What Makes a Nanobody Better Against a Small Bacterial Domain

Our target is the Peptidase S12 Pab87-related C-terminal domain-containing protein from Niastella yeongjuensis, and this is the chain we work with: MLYGKPYKLPIDVPVDSLLLKKYVGHYVFTPTFSMDITVEEGKLVAQPVGQPKTVMLAEKDNYFCALEKDACLEFLINETGSCNEAVLHQGSSEHHGKRQ
Our binder is a nanobody, a single antibody domain, and it begins as this sequence: QVQLQESGGGLVQPGGSLRLSCAASGRTFSDYVMSWFRQAPGKEREFVATAYLDNGRTFYADSVQGRFTVSRDNAKNTVYLQMNSLKPEDTAVYYCAIGRLRGFIPEYLYWGQGTQVTVSS

Predicted structure:
Amino acid sequence: MLYGKPYKLPIDVPVDSLLLKKYVGHYVFTPTFSMDITVEEGKLVAQPVGQPKTVMLAEKDNYFCALEKDACLEFLINETGSCNEAVLHQGSSEHHGKRQ
Amino acid sequence: QVQLQESGGGLVQPGGSLRLSCAASGRTFSDYVMSWFRQAPGKEREFVATAYLDNGRTFYADSVQGRFTVSRDNAKNTVYLQMNSLKPEDTAVYYCAIGRLRGFIPEYLYWGQGTQVTVSS
Repeated sequence: MLYGKPYKLPIDVPVDSLLLKKYVGHYVFTPTFSMDITVEEGKLVAQPVGQPKTVMLAEKDNYFCALEKDACLEFLINETGSCNEAVLHQGSSEHHGKRQ
Repeated sequence: QVQLQESGGGLVQPGGSLRLSCAASGRTFSDYVMSWFRQAPGKEREFVATAYLDNGRTFYADSVQGRFTVSRDNAKNTVYLQMNSLKPEDTAVYYCAIGRLRGFIPEYLYWGQGTQVTVSS
């Protein structure tokens, strides 16, 4: 029910498949927390250690959010066009992950 | 406030099995997870396995996948870690922890004291 309660609609914009492939990898955020990023059926998929796969919805080319979790991933493209770092946003926190 | 007590550790030969228990006392919530960690001497604590309290889903580190199994007894508020085909590299103090999982990174709120598992000839 949209009009009875404030409610953010999901955003999932198309992202170029070559760009999605640049984000694939294993990212380490802390000594006890890491995640794998893959592309499955044209969608970015995150699998945090010890958790199920989560389909990520694109707000823009480098920024993806989970529908059912308080988590967004911001992928950082360096000057050579490679992605070696991602920022995990959850709540008011930012956690930097290095691609392995 | 939640208190955690691990039990079931011990000495076992390679290829053997052990079953660890983690009993929780106090109030838990559906958005909590119960996780197993382990720490060998001189190494950082590492993730082993997780059980979700809301639906009983379980997940494992690659190093233990297929050998370890997590299960729950809701009536006892207890999580078990069945460890099969044990290897010397599984030797560690095993810790139980409860975390809140709203995003991807769990906030681990409560930890047990640990139980020693030793896999040796």

Residues are numbered sequentially along each chain as shown, not by an antibody scheme. Everything here, structures and outcomes alike, is computed rather than measured, so treat each effect as likely but unverified.

Where does the binder sit? On the target, strands supply a largely greasy patch that includes F33, M35, P48, M56, A71 and L88, with Q90 and H95 close by. Loops around it add P31, T32, the stretch V49 to P52, and K69 and D70. In the starting model, the binder's CDR3 covers the patch: F104 lies across much of it, I105 reaches F33, L88, Q90 and H95, and P106 touches F33. F59 in CDR2 covers G50, Q51 and P52, while framework residues F37, E44 and F47 meet the loops at the edge.

Would you keep the variant carrying F59Y and L101F together, or drop it? Drop it; predicted binding is worse, and the starting design remains the current lead. F59 sits in CDR2 against G50, Q51 and P52, and L101 sits in CDR3 against Q51. The model finds no trustworthy placement for the variant, so its new contacts can't be read. Tyrosine adds a polar hydroxyl and phenylalanine adds bulk, and either may disturb this loop, but the trial doesn't separate them.

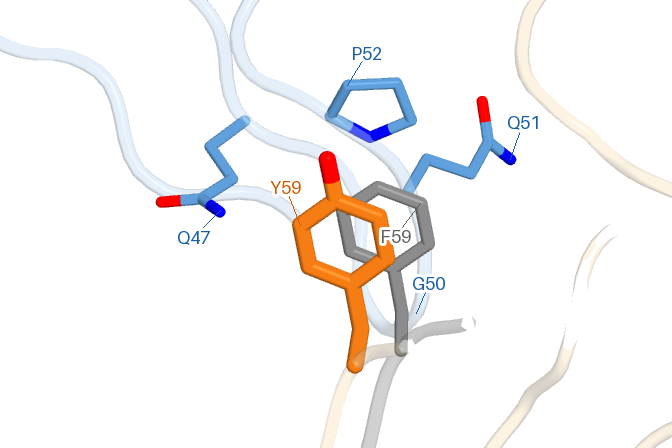
Close-up of F59Y, with the old side chain gray, the new one orange, and the target's Q47, G50, Q51 and P52 blue. Dashes in these pictures mark polar contacts in a single prediction; the text counts only contacts that most of the models share.

Now change three neighbours in CDR3: R102P, F104L and I105Y. Where does this variant stand relative to the current lead? Far ahead, by prediction, and it becomes the new lead. The backbone at 102 still pairs with the backbone of the target's D70. L104 touches fewer residues than F104 did, giving up F33, M35, A46 and K69, but it stays on P48, T54, M56, A71 and L88. Its backbone keeps its hydrogen bonds to Q51 and Q90. Y105 still covers F33, L88 and H95. Perhaps a smaller side chain at 104 suits the patch better, but the three mutations arrive together and none can claim the credit.

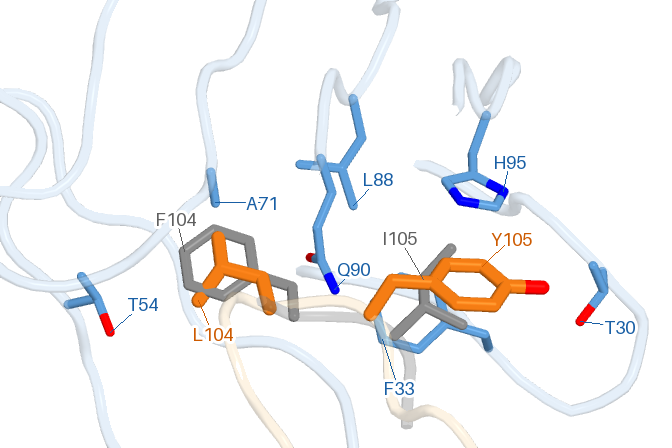
Close-up of F104L and I105Y beside the target's T30, F33, T54, A71, L88, Q90 and H95.

What does M34V, in CDR1, do to how well the binder recognises the target? Recognition is predicted to improve, and V34 joins the current lead. Yet neither methionine nor valine has a steady contact with the target. The one change at the interface is elsewhere: the binder's R57 now rests on the target's P52. The effect is probably indirect, with the smaller valine altering how the binder's own loops are supported, though the contacts can't confirm it.

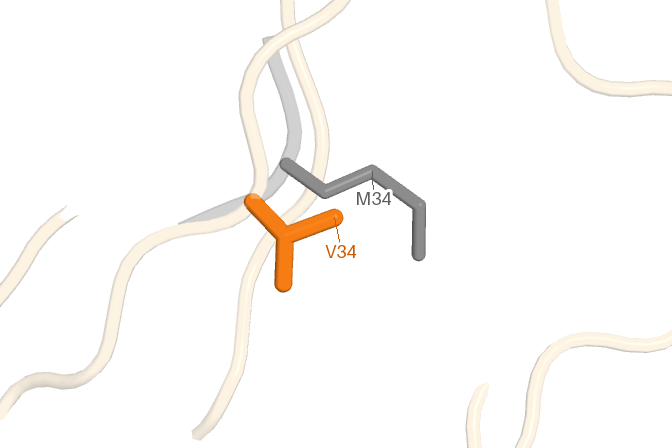
Close-up of M34V, where no target residue is close enough to be drawn.

Back to CDR2, with a larger aromatic: what is the expected effect of F59W on binding? It is expected to diminish binding by a large margin, so F59 stays. The puzzle is that W59 covers the same G50, Q51 and P52 as phenylalanine does. The only listed loss is R57's contact with P52, which seems small beside the predicted drop. Tryptophan's extra size may be poorly accommodated here, but the contact list alone doesn't explain the result.

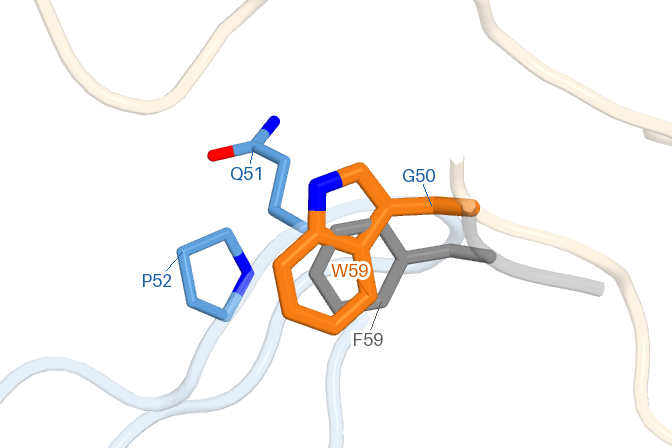
Close-up of F59W against the target's G50, Q51 and P52.

In terms of binding, is Y105D an improvement or a regression over the current lead? A regression, and a large one by prediction; the lead is unchanged. Y105, in CDR3, lays its ring near F33, L88 and H95, while its backbone bonds to Q90. With aspartate the model no longer gives a dependable pose. A likely reason is that a short, negatively charged side chain is a poor substitute for an aromatic one beside F33 and L88.

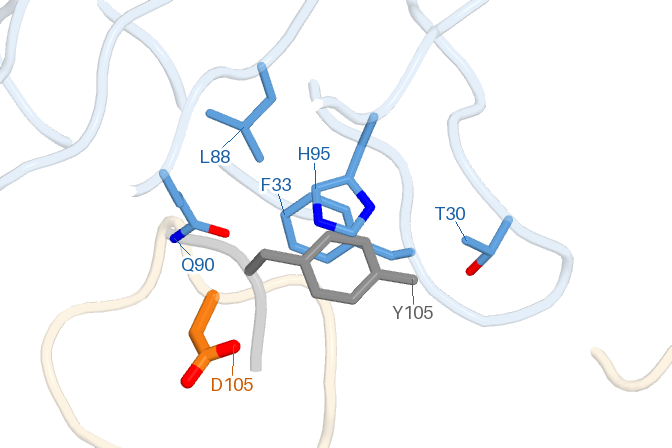
Close-up of Y105D with the target's T30, F33, L88, Q90 and H95.

Then what is the binding consequence of going greasy instead, with Y105I? Reduced binding is predicted, though the fall is less severe than with aspartate, and Y105 stays. Isoleucine keeps F33, L88 and H95, adds a side-chain contact with Q90 and retains the backbone bond there. The framework's E44 does lose its contact with P31. So a fuller contact list at 105 doesn't mean better predicted binding. Isoleucine lacks tyrosine's aromatic ring and hydroxyl, and one or both may matter here.

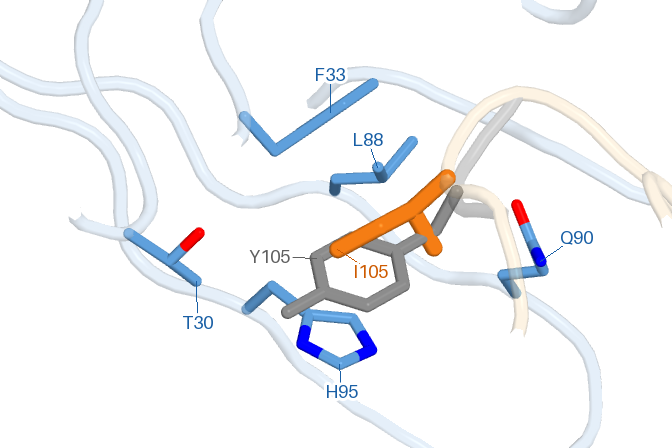
Close-up of Y105I with the target's T30, F33, L88, Q90 and H95.

Would you keep a variant that pairs T58I in CDR2 with Y105P in CDR3, or drop it? Drop it; predicted binding is far worse, and the current lead stands. T58 has no steady contact with the target to begin with, whereas Y105 is central. The variant's pose is too uncertain to show what replaces the old contacts. Proline takes away the aromatic ring at 105, which probably hurts, but T58I comes along with it, so the blame can't be fully assigned.

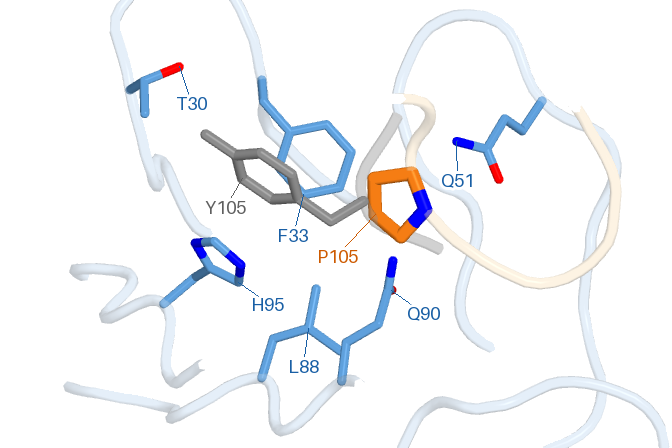
Close-up of Y105P, laid onto the earlier design's pose, with the target's T30, F33, Q51, L88, Q90 and H95.

Three mutations now fall across CDR2: Y52R, R57I and F59R. Where does this variant stand against the current lead? Far behind, by prediction, and it isn't carried forward. In the lead, Y52's side chain hydrogen-bonds to the backbone of G50, R57 rests on P52, and F59 covers G50, Q51 and P52. None of these can be relied on in the variant's model. Swapping two aromatic residues for charged, flexible arginines plausibly weakens this edge, but the trial can't say which mutation costs most.

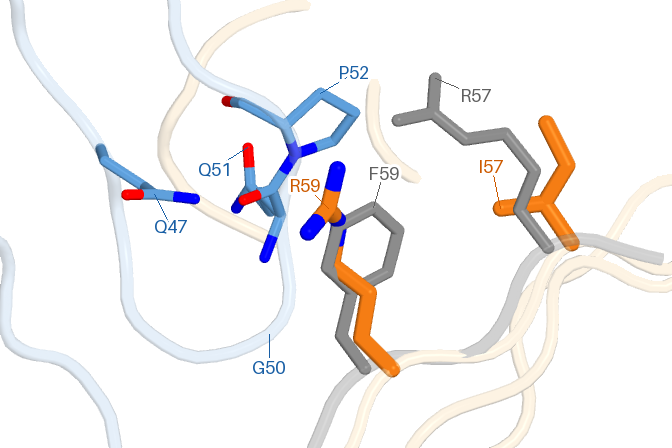
Close-up of F59R and R57I with the target's Q47, G50, Q51 and P52.

How does P106S, near the end of the CDR3 contact stretch, affect recognition of the target? Recognition is predicted to suffer badly, and P106 stays. The proline rests on the target's F33, right beside the contact made by Y105. With serine, the model offers no pose to trust. Serine is smaller and polar, so it probably offers less to an aromatic neighbour such as F33.

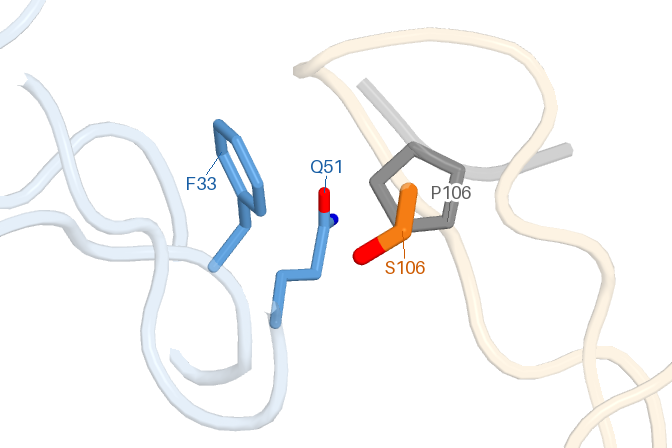
Close-up of P106S with the target's F33 and Q51.

What is the expected effect of G103R, also in CDR3? It is expected to diminish binding strongly, and the glycine is kept. G103 has no side chain beyond a hydrogen, and it lies lightly against Q51, K69, D70, A71 and Q90. Arginine is among the largest side chains, and here the model loses its confident pose. The simplest inference is crowding: where the backbone runs this close to the target, there may be little room for anything bigger.

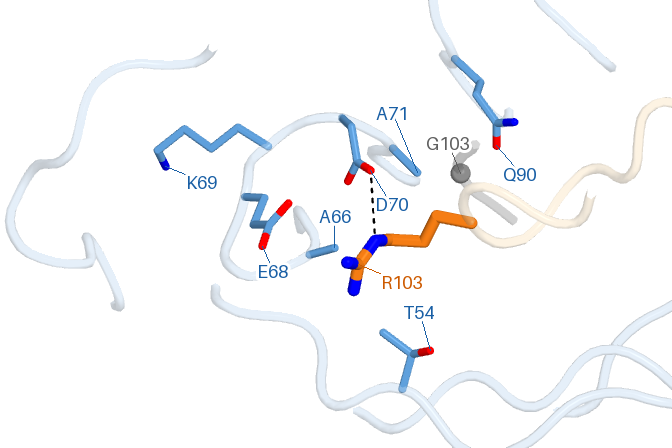
Close-up of G103R with the target's T54, A66, E68, K69, D70, A71 and Q90.

Is F59H, a smaller and more polar ring in CDR2, an improvement or a regression? A regression, again a large one by prediction, and F59 remains in the lead. H59 gains a side-chain hydrogen bond to the backbone of G50 and still touches that residue, but it gives up Q51 and P52. Y52 picks up Q51, while the framework's R45 loses T32. The new hydrogen bond apparently doesn't repay the lost greasy coverage.

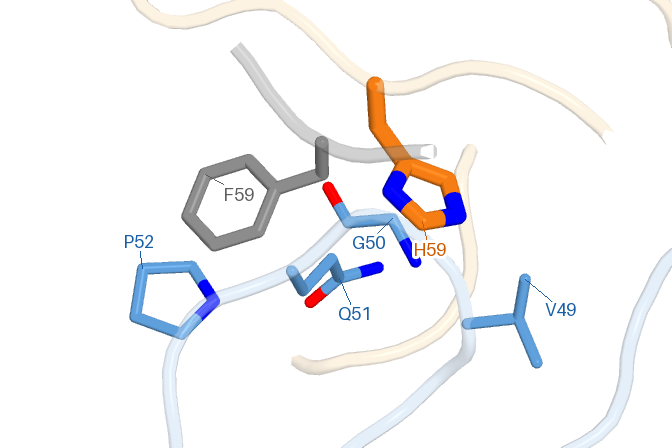
Close-up of F59H with the target's V49, G50, Q51 and P52.

We have seen a negative charge at 105, so what follows from a positive one, Y105R? Much reduced binding is predicted, and the current lead keeps its tyrosine. As with aspartate, the model can't place the variant with confidence. Arginine is long enough to reach, so short length can't be the whole story at this position. Charge, or the loss of the aromatic ring, is the likelier problem beside F33 and L88.

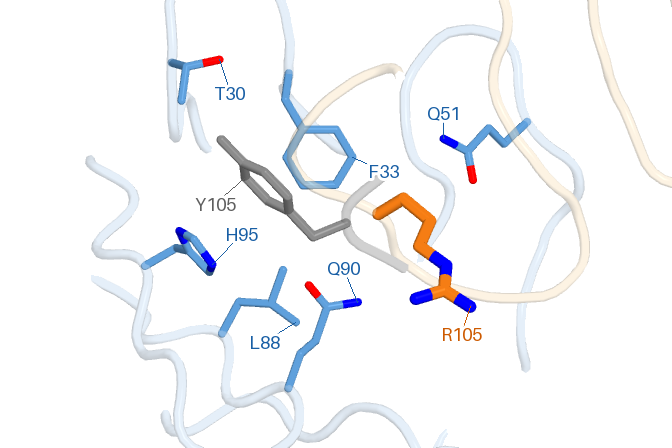
Close-up of Y105R with the target's T30, F33, Q51, L88, Q90 and H95.

Would you keep the pair L101F and L104N, both in CDR3, or drop it? Drop it; predicted binding is far worse. F101 still touches Q51, as L101 does. N104 stays on P48, A71 and L88, keeps its backbone bonds to Q51 and Q90, and even gains a hydrogen bond to K69, but it loses M56. A polar side chain in a greasy patch is a plausible cause, though L101F may contribute too.

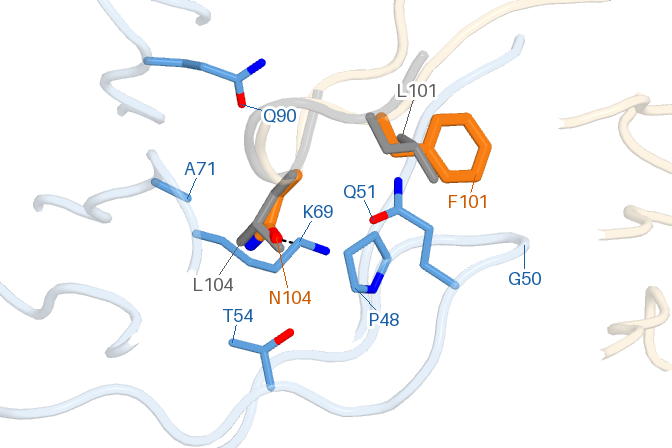
Close-up of L104N and L101F with the target's P48, G50, Q51, T54, K69, A71 and Q90.

Where does V33I, in CDR1, stand relative to the current lead? Ahead, by prediction, and I33 is carried forward. Neither side chain has a steady contact with the target, and no other contact changes. Isoleucine is slightly larger than valine and may fill space within the binder itself, but nothing at the interface explains the gain.

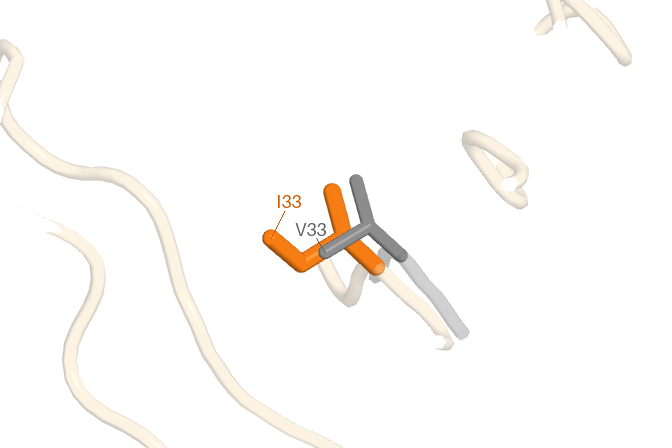
Close-up of V33I, where no target residue is close enough to be drawn.

What do F59G, P102D and P106R do to recognition when made together? Recognition is predicted to suffer severely, and the current lead is untouched. F59 loses its whole side chain, P102 becomes acidic where its backbone pairs with D70, and P106 becomes a charged residue where it met F33. No reliable pose remains. Aspartate so near the target's D70 invites like-charge repulsion, but the three effects can't be separated.

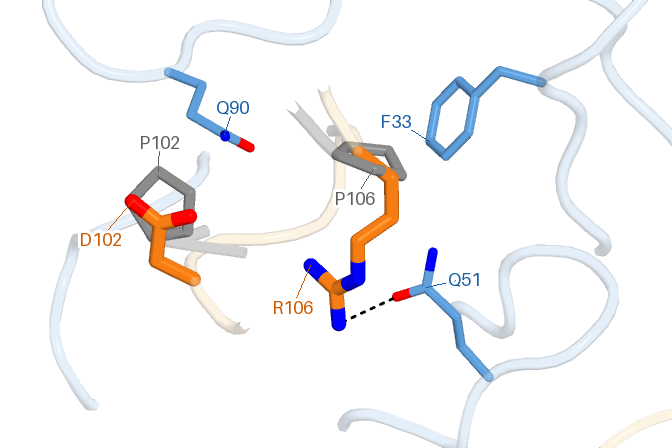
Close-up of P106R and P102D with the target's F33, Q51 and Q90.

What is the expected effect of F29S in CDR1 combined with L101V in CDR3? It is expected to enhance binding, and both mutations enter the lead. Position 29 has no steady target contact before or after. V101 is smaller than leucine and only grazes Q51. Meanwhile Y52 now meets P52, and L104 meets T54. Trimming 101 may let its neighbours settle better, but F29S could equally be responsible.

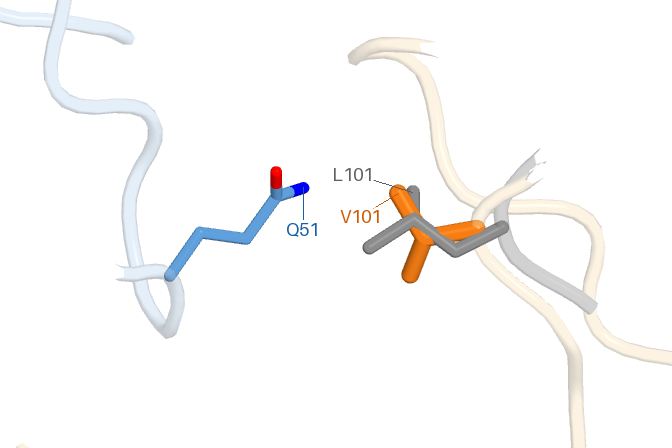
Close-up of L101V with the target's Q51.

Finally for position 106, is P106L an improvement or a regression? A regression, and a large one by prediction, so the proline stays. Leucine is greasy and still rests on F33, so that contact can't account for the drop. The changes lie at the framework edge: W111 gains T32, while F37 loses T32 and E44 loses P31. Leucine also lacks proline's rigid ring, which may matter to the loop's shape.

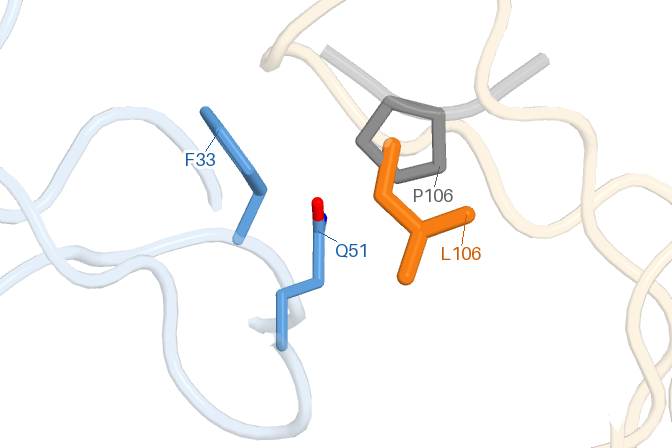
Close-up of P106L with the target's F33 and Q51.

The overall best is therefore the lead that entered this last trial, predicted to bind far better than the start. It carries F29S, V33I, M34V, L101V, R102P, F104L and I105Y: QVQLQESGGGLVQPGGSLRLSCAASGRTSSDYIVSWFRQAPGKEREFVATAYLDNGRTFYADSVQGRFTVSRDNAKNTVYLQMNSLKPEDTAVYYCAIGRVPGLYPEYLYWGQGTQVTVSS

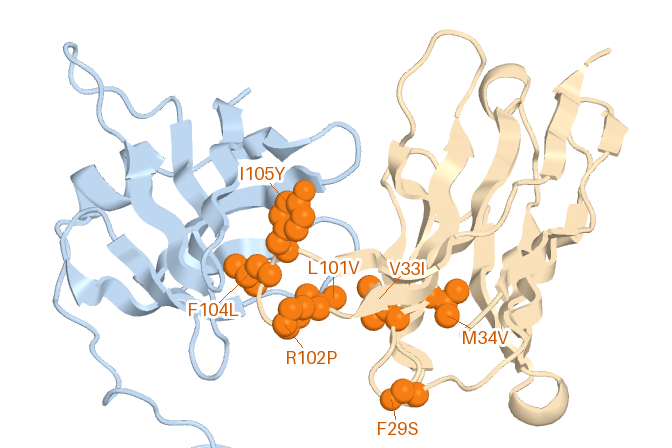
The whole final complex, with the target pale blue, the binder pale orange, and the side chains that differ from the start as orange spheres.

So what does this target want from a binder? The predictions favor a CDR3 that lays modest, greasy side chains on the strand patch. At 104 that means leucine, resting on P48, T54, M56, A71 and L88 while its backbone bonds to Q51 and Q90; asparagine fares badly there, though only tested alongside L101F. At 105 they favor tyrosine, near F33, L88 and H95. Isoleucine is worse, and either charge is far worse. At 106 they favor proline against F33, since serine and leucine each cost a great deal. At 103, keep glycine and avoid bulk such as arginine.

In CDR2, phenylalanine at 59 is the anchor over G50, Q51 and P52. Tryptophan and histidine each fail alone, and tyrosine, arginine and glycine fail in company. Y52 supports the same edge, and framework residues F37, E44, R45 and F47 complete it over P31, T32, V49 and G50.

Two positions hold less certain lessons. Proline at 102 and valine at 101 both arrive in winning groups, so their own shares are unknown; phenylalanine at 101 appears only in losing pairs. Lastly, look beyond the interface: V33I and M34V each help on their own in the predictions without steadily touching the target. And count contacts with caution, because F59W, Y105I and P106L all keep their main ones and still fall behind.